How does an antibody hold a surface crowded with positive charge, where arginines and lysines surround exposed aromatic rings and a methionine? It has to accommodate the charges while covering the greasy side chains between them. That is the problem posed by this site on large ribosomal subunit protein eL24 from Pyrococcus abyssi.

Target sequence: MARWNVCSYCGKPFEPGTGKMFVRNDGRVLFFCSRKCERYYFMGRNPRKLKWTKAYQEARLQRGIRK

Starting antibody Fv: VH: QVQLVQSGAEVKKPGASVKVSCKASGYTFDDNSINWMRQAPGQGLEWMGWIPSLSGDATYADKFQGRVTFTLDTSISTAYMELSRLRSDDTAVYYCARVGGPGRPYLDYWGQGTLVTVSS VL: DVVMTQSPLSLPVTLGQPASISCRSSQSDDDDDGESDLHWYLQKPGQSPQLLIYLASKRASGVPDRFSGSGSGTDFTLKISRVEAEDVGVYYCMQTIDESITFGQGTKLEIK

Predicted starting complex, target first:
């Protein structure tokens, strides 16, 4: 299987050729798996506070590991 | 330092259109979004919608859908709001403001406002 | 959809006395883990709105510590421990839910 993209907002992998890619002026690349993730990113919403994201689940796991 | 500088006051007749500019400086324009608000004389703030600076894919509040268009010129870090088919109750001060970035879902810097007067 | 209700709408206060403004949201964000994206703005006469409190309780840069915010869920409060003349203006609460922004009606604070 070819390499999948990872969403720059929620952290979930998604299939290449889907979603959106943006290149920032500094050359960094943003990938979004959905319009919701793109919109939430630019609204400044914190993905680690949103229950449906992988970033949320990873944040909970990291807190458990550290404690 | 972050600044949002808007174009000057406009006087328009009913049925015309107006285009207000909002020039950003002091931050990375691509990383943010621009929100547009208006405030009729003696009234509260009303959100009109927003545009992500990088994608240009705008969202409009239902009240303004079909009459307002947000655009960008990223080469000069400038956002535009165009409101068409103006009515006298569109007389207001129009503001642009930016979102503060990741984890900061609030409008931290505002333009100075642009008075648009619609009269016959 | 989302309605933000402020109380009171008019707030005459004697200099040096405390003031309190409430803000109620008609809904909370079901996706969120319960932290609030509720913010407070002050619009002084003739000026653009300025951020005062963000994320319910955090003071923006340069905001005096006599200002405090509290609340969660759908009910929020802004308090001024001792009102000064420079505090005159209209206070707005603001919330971001989904990809929409909603402002409260505003509370006009005046010195009586």
């Amino acid at each position: 299987m070819a390499r999948w993209n990872v969403c720059s907002y929620c952290g979930k992998p998604f299939e290449p050729g889907t979603g959106k890619m943006f290149v920032r002026n500094d050359g960094r690349v943003l990938f979004f798996c959905s319009r919701k993730c793109e919109r939430y990113y630019f609204m400044g919403r914190n993905p680690r506070k949103l229950k449906w994201t992988k970033a949320y689940q990873e944040a909970r796991l990291q807190r458990g590991i550290r404690k | 330092q972050v600044q949002l500088v808007q174009s000057g006051a406009e006087v328009k007749k009913p049925g015309a259109s107006v285009k207000v500019s909002c020039k950003a400086s002091g931050y990375t324009f691509d990383d943010n979004s621009i929100n547009w608000m208006r405030q009729a004389p003696g009234q509260g703030l009303e959100w009109m919608g927003w545009i992500p600076s990088l994608s240009g894919d705008a969202t409009y509040a239902d009240k303004f859908q079909g009459r307002v268009t947000f655009t960008l010129d990223t080469s000069i870090s400038t956002a535009y709001m165009e409101l068409s088919r103006l009515r006298s109750d569109d007389t207001a001060v129009y503001y642009c403001a930016r979102v503060g970035g990741p984890g900061r879902p609030y409008l931290d810097y505002w333009g100075q406002g642009t008075l648009v007067t619609v009269s016959s | 959809d989302v309605v933000m209700t402020q109380s009171p709408l008019s707030l005459p206060v004697t200099l040096g006395q405390p003031a309190s403004i409430s803000c109620r949201s008609s809904q909370s964000d079901d996706d969120d883990d319960g932290e609030s994206d509720l913010h407070w703005y002050l619009q002084k006469p003739g000026q653009s709105p300025q951020l005062l409190i963000y994320l319910a309780s955090k003071r923006a840069s340069g905001v005096p510590d006599r200002f405090s915010g509290s609340g969660s869920g759908t009910d929020f409060t802004l308090k001024i421990s001792r009102v000064e003349a420079e505090d005159v203006g209209v206070y707005y609460c603001m919330q971001t839910i989904d990809e929409s922004i909603t402002f409260g009606q505003g509370t006009k604070l005046e010195i009586k």

All structures and outcomes here come from computation, and none has been measured in a laboratory. Numbering runs sequentially along each chain. Binder residues are marked VH or VL, and unmarked residues belong to the target.

At the start, VH Trp50, VH Pro52, VH Leu54 and VH Val99 cover the patch around Phe22, Phe42 and Met43, while an acidic VL loop faces Lys36, Arg45 and Lys49. Each round modifies the running best, and substitutions carry forward only where stated.

What comes of pairing VH Asp57→Glu with VL Asp33→Met? The VH aspartate forms salt bridges with Arg35 and Arg39, while the VL aspartate pairs with Arg60 and touches Lys49 and Tyr56. The pair probably ranks lower. VH Glu57 switches to Lys20, and VL Met33 keeps the packing but loses the salt bridge and a backbone hydrogen bond to Lys49. Lost charge pairing on either chain could be responsible.

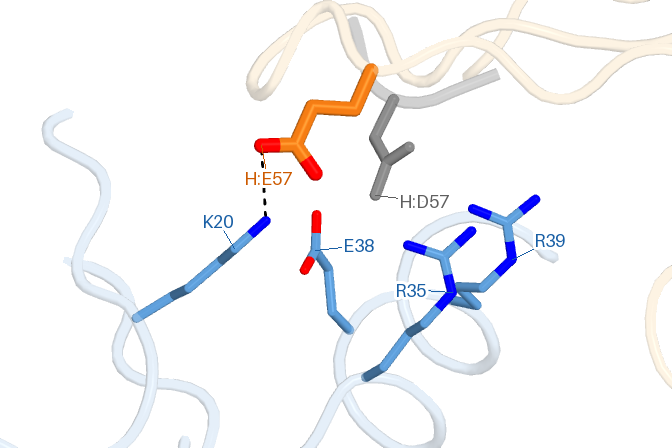
VH Asp57→Glu is shown with the old side chain gray, the new one orange, and target Lys20, Arg35, Glu38 and Arg39 blue. These views use one predicted model apiece and draw its polar contacts as dashes; some don't hold up in repeat predictions, and the text doesn't count them.

How do VH Leu54→Tyr and VL Asp32→Gln fare? The leucine rests against Phe22, Arg24 and Phe42, and the aspartate only grazes Arg45 and Lys49 through Lys51. The combination is predicted to be very harmful. The antibody can no longer be placed reliably, so contacts cannot tell us which substitution matters.

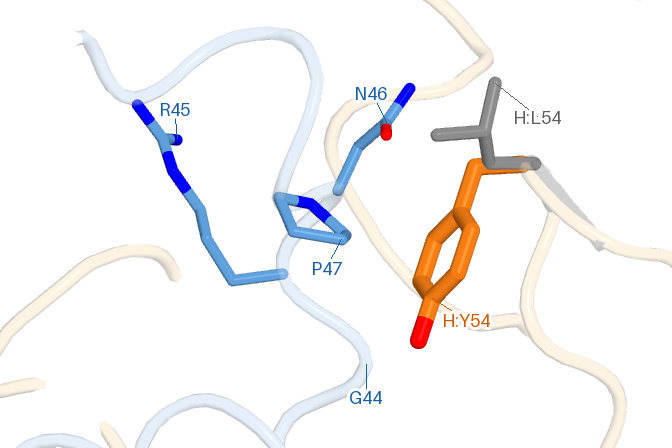
VH Leu54→Tyr appears with Gly44, Arg45, Asn46 and Pro47, the old binder overlaid on the new pose.

What about VH Pro102→Val with VL Asp31→Glu? The proline hardly reaches Gly44, while the aspartate engages Lys36, Trp52 and the Lys51 backbone. This design ranks slightly higher and becomes the running best. VH Val102 meets Tyr41, and VL Glu31 keeps the old partners while adding a salt bridge to Arg45 and a hydrogen bond to Tyr40. Nonpolar contact, the acid's longer reach or both may help.

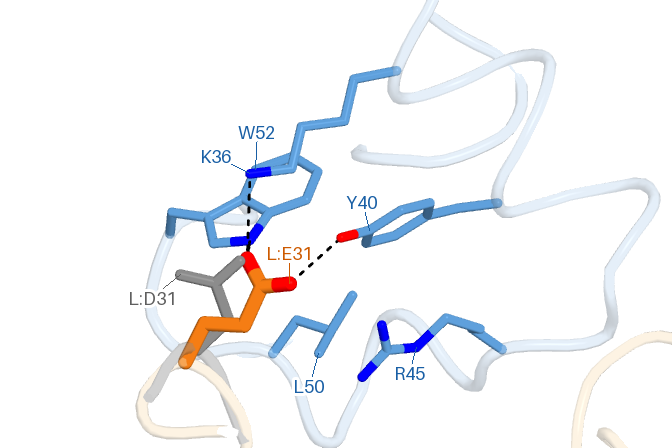
VL Asp31→Glu is shown among Lys36, Tyr40, Arg45, Leu50 and Trp52.

What does VL Asp98→Glu do, where the aspartate only skims Tyr40, Met43 and Arg45? It is predicted to be harmless, with no gain. The glutamate remains just as peripheral, so its extra length apparently finds little use.

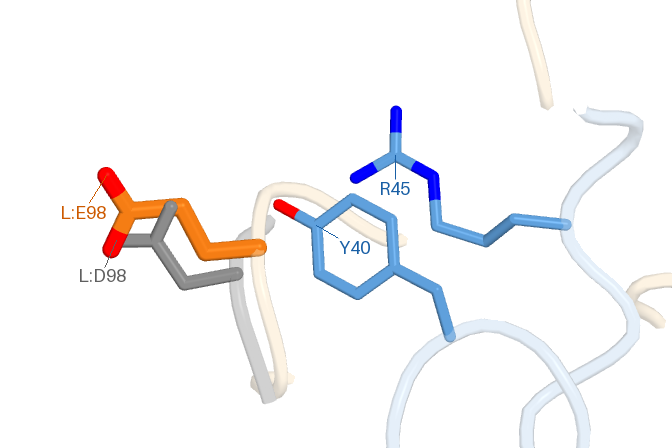
VL Asp98→Glu appears beside Tyr40 and Arg45.

What happens with VH Asp57→Glu and VH Pro105→Tyr? The aspartate pairs with Arg35 and Arg39, and the proline lies against Gly44. The result is computed to be strongly unfavorable. VH Glu57 trades its Arg39 salt bridge for one with Lys20, and VH Tyr105 spreads across Gly44, Arg45, Asn46 and Lys49, while VH Asp30 lets go of Asn25. Replacing a rigid proline with a bulky ring may disturb the fit despite the added contacts.

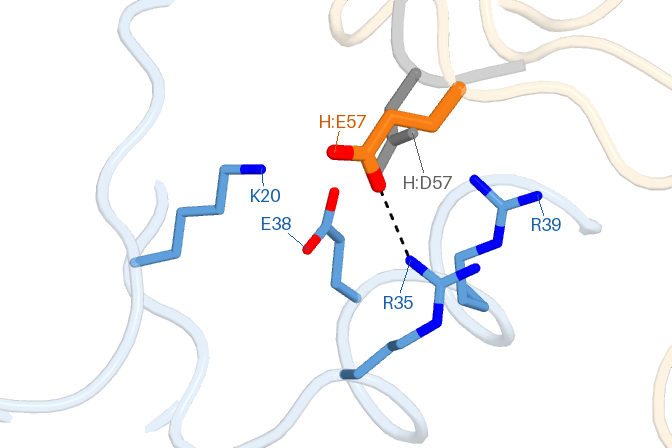
VH Asp57→Glu is drawn with Lys20, Arg35, Glu38 and Arg39.

And if VH Pro105→Tyr accompanies VL Glu31→Val? The proline touches Gly44, and the glutamate links Lys36, Tyr40, Arg45, Lys51 and Trp52. This design ranks lower. VH Tyr105 again reaches Asn46 and Lys49, but VL Val31 touches only Lys49. Valine cannot supply the glutamate's salt bridges, a plausible cost, though the tyrosine may contribute.

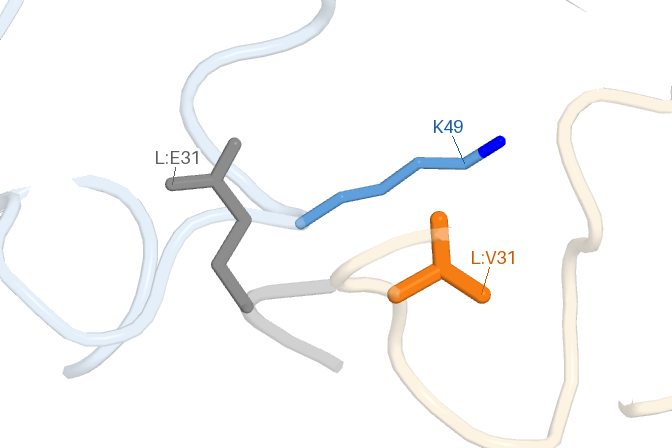
VL Glu31→Val appears with Lys49, the old binder overlaid on the new pose.

How does the site respond to VH Ser55→Asp and VL Asp37→Ser? The serine sits against Phe22, and the aspartate pairs with Arg45. The ranking is about unchanged. VH Asp55 keeps Phe22 but approaches the like charge of Glu38, and VL Ser37 gives up the salt bridge. New pairings of VH Asp30 with Arg24 and VH Asp31 with Arg28 may compensate.

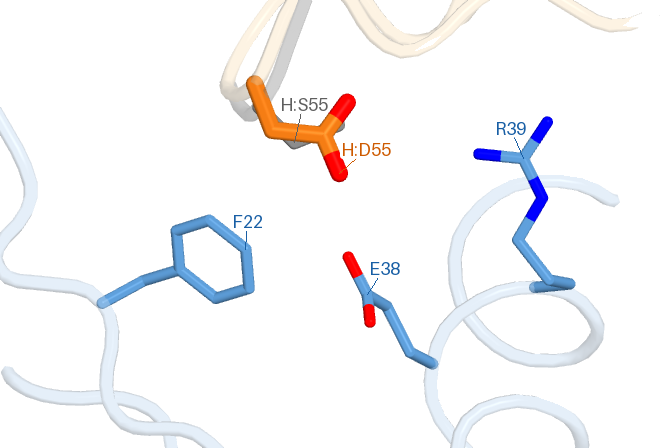
VH Ser55→Asp is shown near Phe22, Glu38 and Arg39.

What follows from VH Val102→Asn with VH Gly103→His? The valine contacts Tyr41, and the glycine shares a backbone hydrogen bond with Gly44. Together they are predicted to be harmless. VH Asn102 has no lasting partner, while VH His103 loses the backbone bond but leans on Asn46 and Pro47, perhaps balancing the losses.

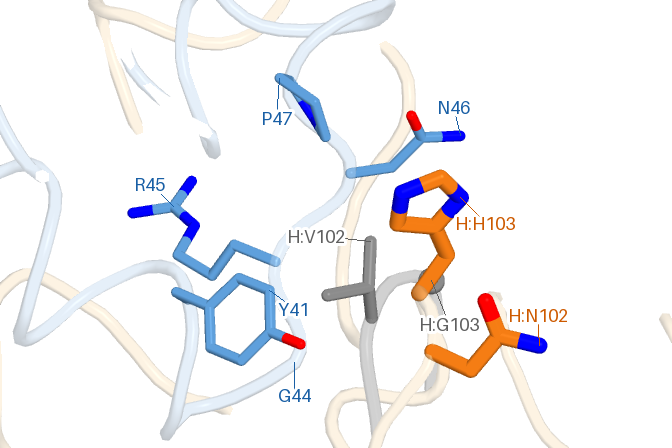
VH Gly103→His and VH Val102→Asn appear with Tyr41 and Gly44 through Pro47.

What is the effect of VH Asn32→Met with VH Pro52→Tyr? The asparagine brushes Phe42, and the proline sits directly against it. The design ranks far lower, and no dependable pose emerges. Tyrosine may crowd Phe42 or reshape the loop, but its effect cannot be separated from the methionine's.

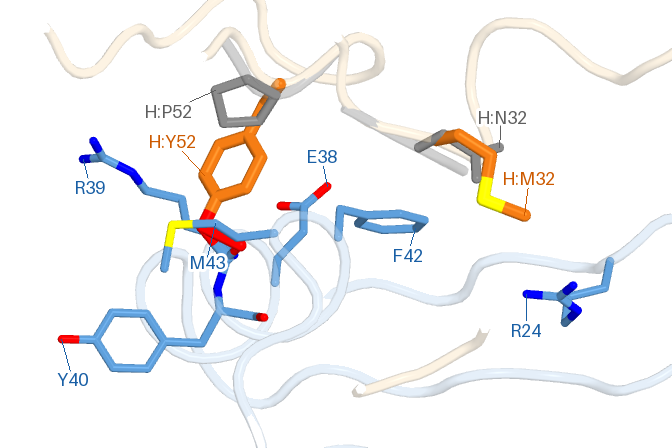
VH Pro52→Tyr and VH Asn32→Met appear with Arg24, Arg39, Phe42 and Met43, the old binder overlaid on the new pose.

Does VH Val99→Ile matter, given that the valine touches Met43? It is computed to be neutral. Isoleucine keeps that contact and VL Ile101 joins it, while contacts with Arg24 and Asn25 loosen elsewhere. There seems to be room for the extra carbon, without a net reward.

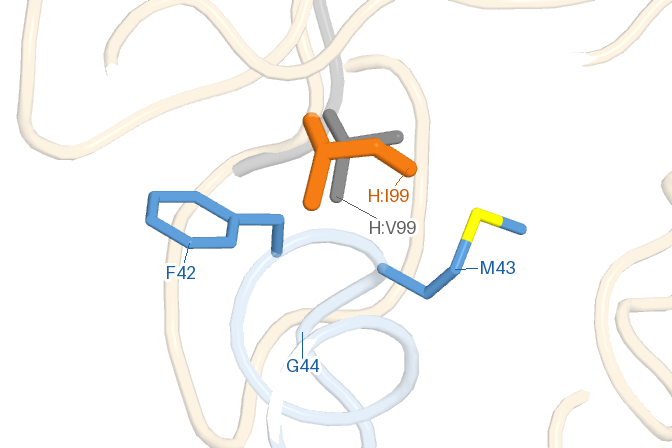
VH Val99→Ile is shown beside Phe42, Met43 and Gly44.

What does VH Leu54→Tyr do alone, at the leucine's place among Phe22, Arg24 and Phe42? It is predicted to be very harmful, and the pose again becomes uncertain. This substitution is therefore enough to account for the second round's outcome. A rigid, hydroxyl-bearing ring probably fits poorly in the space that leucine fills.

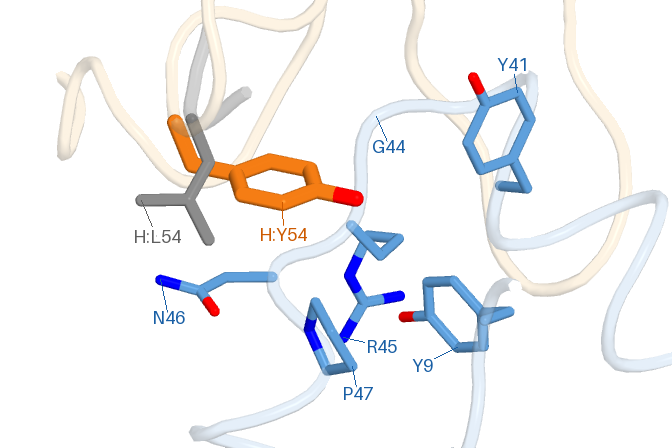
VH Leu54→Tyr appears with Tyr9, Tyr41 and Gly44 through Pro47, the old binder overlaid on the new pose.

How about VH Leu54→Met with VL Glu31→Asp? The leucine covers Phe22, Arg24 and Phe42, and the glutamate's partners include Lys36, Tyr40, Arg45 and Trp52. The design ranks about level. VH Met54 preserves the leucine's contacts, suggesting that a flexible chain fits here. VL Asp31 retreats to Leu50 and Lys51, a loss possibly offset by a new salt bridge between VH Asp31 and Arg28.

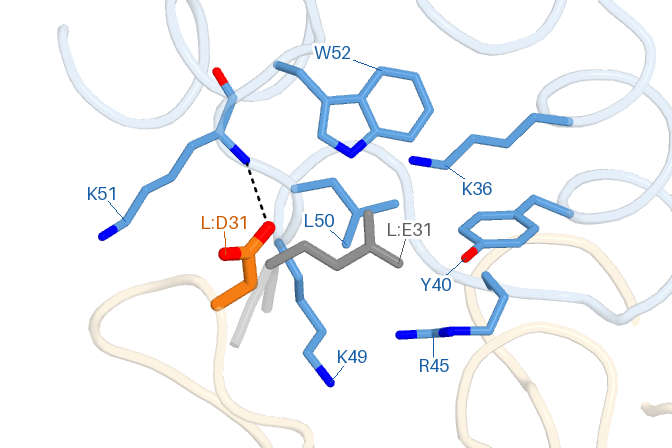
VL Glu31→Asp is drawn with Lys36, Tyr40, Arg45 and Lys49 through Trp52.

Where do VH Asp31→Gln and VH Gly103→Thr lead? The aspartate pairs with Arg24, and the glycine bonds to the Gly44 backbone. They are predicted to be harmless. VH Gln31 holds Arg24 through a hydrogen bond and packing, while VH Thr103 keeps the backbone bond and touches Asn46. Retaining the same partners likely keeps the effect small.

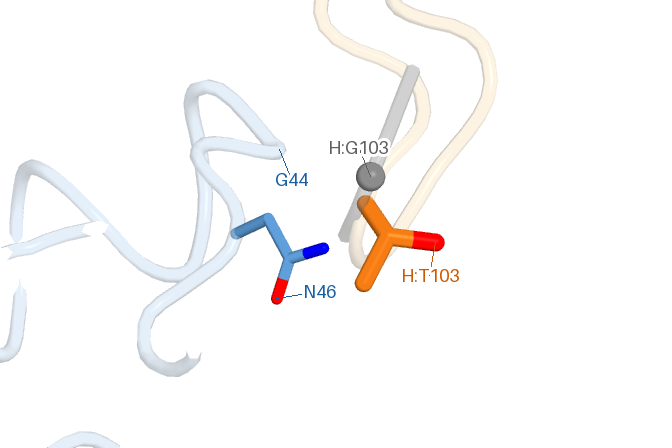
VH Gly103→Thr is shown with Gly44 and Asn46.

What of VH Arg104→Gln, where the arginine meets Gly44 through a backbone hydrogen bond? It is predicted to be helpful and enters the running best. The backbone bond persists, and VH Val102 now reaches Pro47, although VL Glu99 leaves Met43. Glutamine adds no contact of its own, so the benefit may come from removing a positive charge near a positive target.

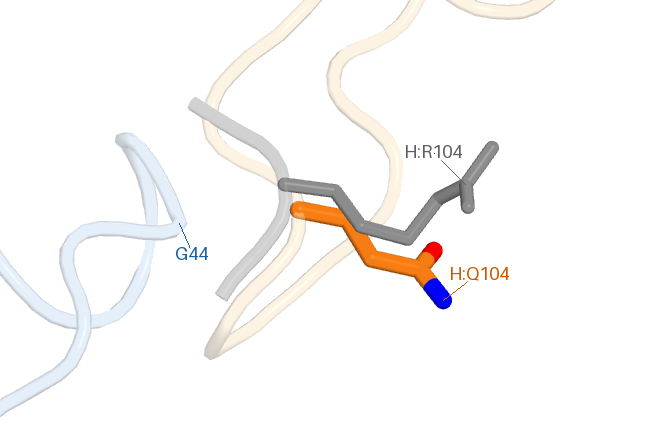
VH Arg104→Gln appears next to Gly44.

How do VH Val102→Met and VL Leu55→Glu compare with that design? The valine lies on Tyr41 and Pro47, and the leucine scarcely meets Lys49. The pair is computed to be neutral. VH Met102 extends to Tyr9, and VL Glu55 forms a salt bridge with Lys49. The cost of ordering flexible side chains and displacing water may cancel these gains.

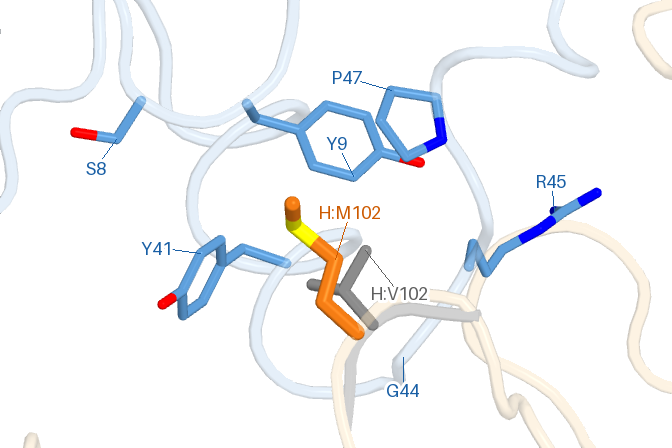
VH Val102→Met is shown with Tyr9, Tyr41, Pro47 and their neighbors.

What results from VH Asp30→Trp with VH Val102→Ile? The aspartate bonds to the Asn25 backbone, and the valine touches Tyr41 and Pro47. The ranking hardly moves. VH Trp30 rests on Asn25 and VH Ile102 adds Tyr9, but VH Gln104 loses its bond to Gly44. Packing appears to replace hydrogen bonding at no net advantage.

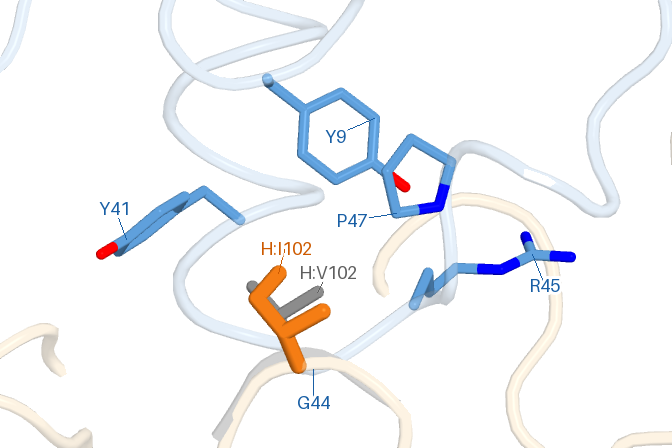
VH Val102→Ile is drawn among Tyr9, Tyr41, Gly44, Arg45 and Pro47.

What does VH Asp57→Glu do by itself, where the aspartate pairs with Arg35 and Arg39? It is predicted to be harmless. Glutamate pairs with Lys20 instead and keeps a backbone hydrogen bond to Arg39, apparently a fair exchange. This points toward VL Asp33→Met and VH Pro105→Tyr as the earlier liabilities, although the running best has changed since those rounds.

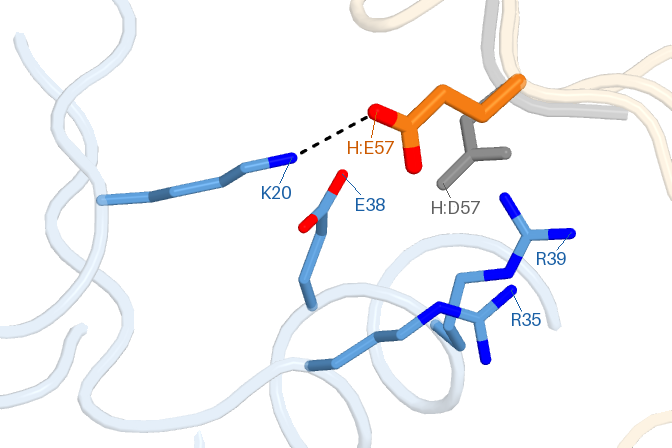
VH Asp57→Glu appears among Lys20, Arg35, Glu38 and Arg39.

What happens when VH Ser55→Thr joins VL Asp98→Glu? The serine touches Phe22, and the aspartate now hydrogen-bonds to Tyr40 and, through its backbone, to Arg45. The pair is computed to be slightly favorable and is carried forward. VH Thr55 adds contact with Glu38 and Phe42, while VL Glu98 keeps only the Arg45 bond. Threonine's extra methyl is the likelier contributor, since the VL substitution was neutral earlier, but it is never tested alone.

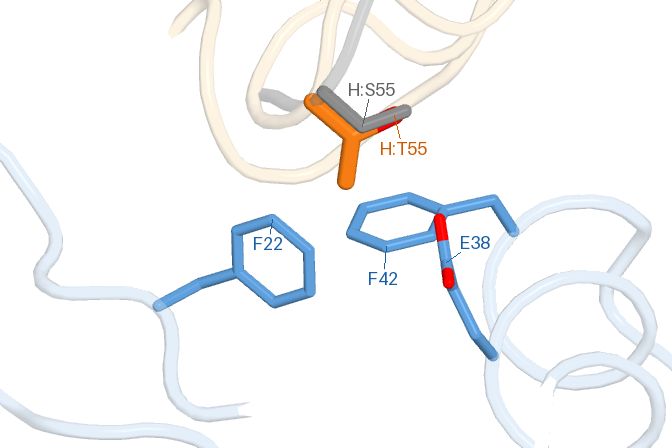
VH Ser55→Thr is shown with Phe22, Glu38 and Phe42.

How does VH Val99→Ile combine with VL Glu31→Asp? The valine contacts Met43, and the glutamate engages Lys36, Tyr40, Arg45 and Leu50 through Trp52. The design ranks lower. VH Ile99 stays on Met43, but VL Asp31 touches only Lys49, and VH contacts with Arg24, Gly44 and Pro47 slip. The shorter acid is a plausible cause, yet each substitution has appeared in a neutral round, so context probably matters.

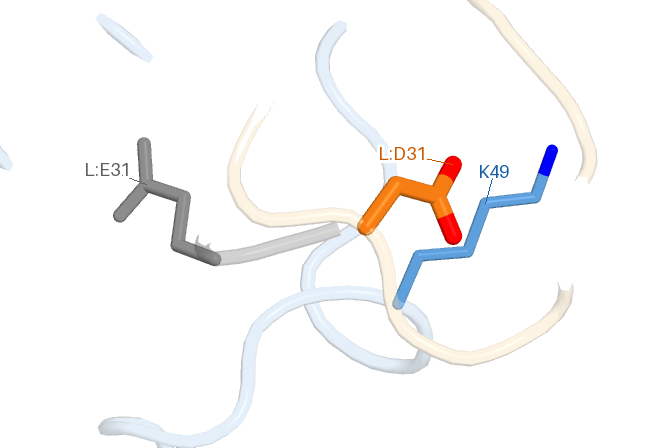
VL Glu31→Asp appears with Lys49, the old binder overlaid on the new pose.

The best design overall carries VH Ser55→Thr, VH Pro102→Val, VH Arg104→Gln, VL Asp31→Glu and VL Asp98→Glu. It ranks far higher than the start, and its interface is predicted with moderate confidence.

Final sequence: VH: QVQLVQSGAEVKKPGASVKVSCKASGYTFDDNSINWMRQAPGQGLEWMGWIPSLTGDATYADKFQGRVTFTLDTSISTAYMELSRLRSDDTAVYYCARVGGVGQPYLDYWGQGTLVTVSS VL: DVVMTQSPLSLPVTLGQPASISCRSSQSDDEDDGESDLHWYLQKPGQSPQLLIYLASKRASGVPDRFSGSGSGTDFTLKISRVEAEDVGVYYCMQTIEESITFGQGTKLEIK

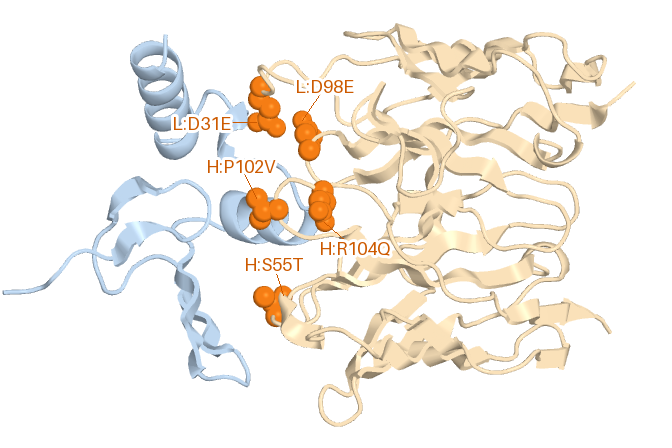
The final complex shows the target in pale blue and the binder in pale orange, with side chains that differ from the start as orange spheres.

The predictions favor a closely fitted, largely nonpolar center. VH Trp50, VH Pro52, VH Leu54, VH Thr55 and VH Val99 cover Phe22, Phe42 and Met43. A nonpolar side chain at VH 102 reaches Tyr41 and Pro47, though that position tolerates variety and designs with something larger than valine show no gain.

Around this center, they favor acids that reach the target's basic residues. VL Glu31 spans Lys36 and Arg45 while bonding to Tyr40 and Trp52, VL Glu99 pairs with Arg39, and either acid serves at VH 57. Beside Gly44, where the binder makes backbone hydrogen bonds, neutral glutamine is preferred to arginine at VH 104.

The clearest thing to avoid is tyrosine at VH 54. Paired substitutions also argue, less directly, against tyrosine in place of the prolines at VH 52 and VH 105, and against shortening VL Glu31 or removing its charge. On this surface, extra contacts alone do not reliably improve predicted binding, and the favored changes are modest adjustments of size and charge that preserve the existing fit.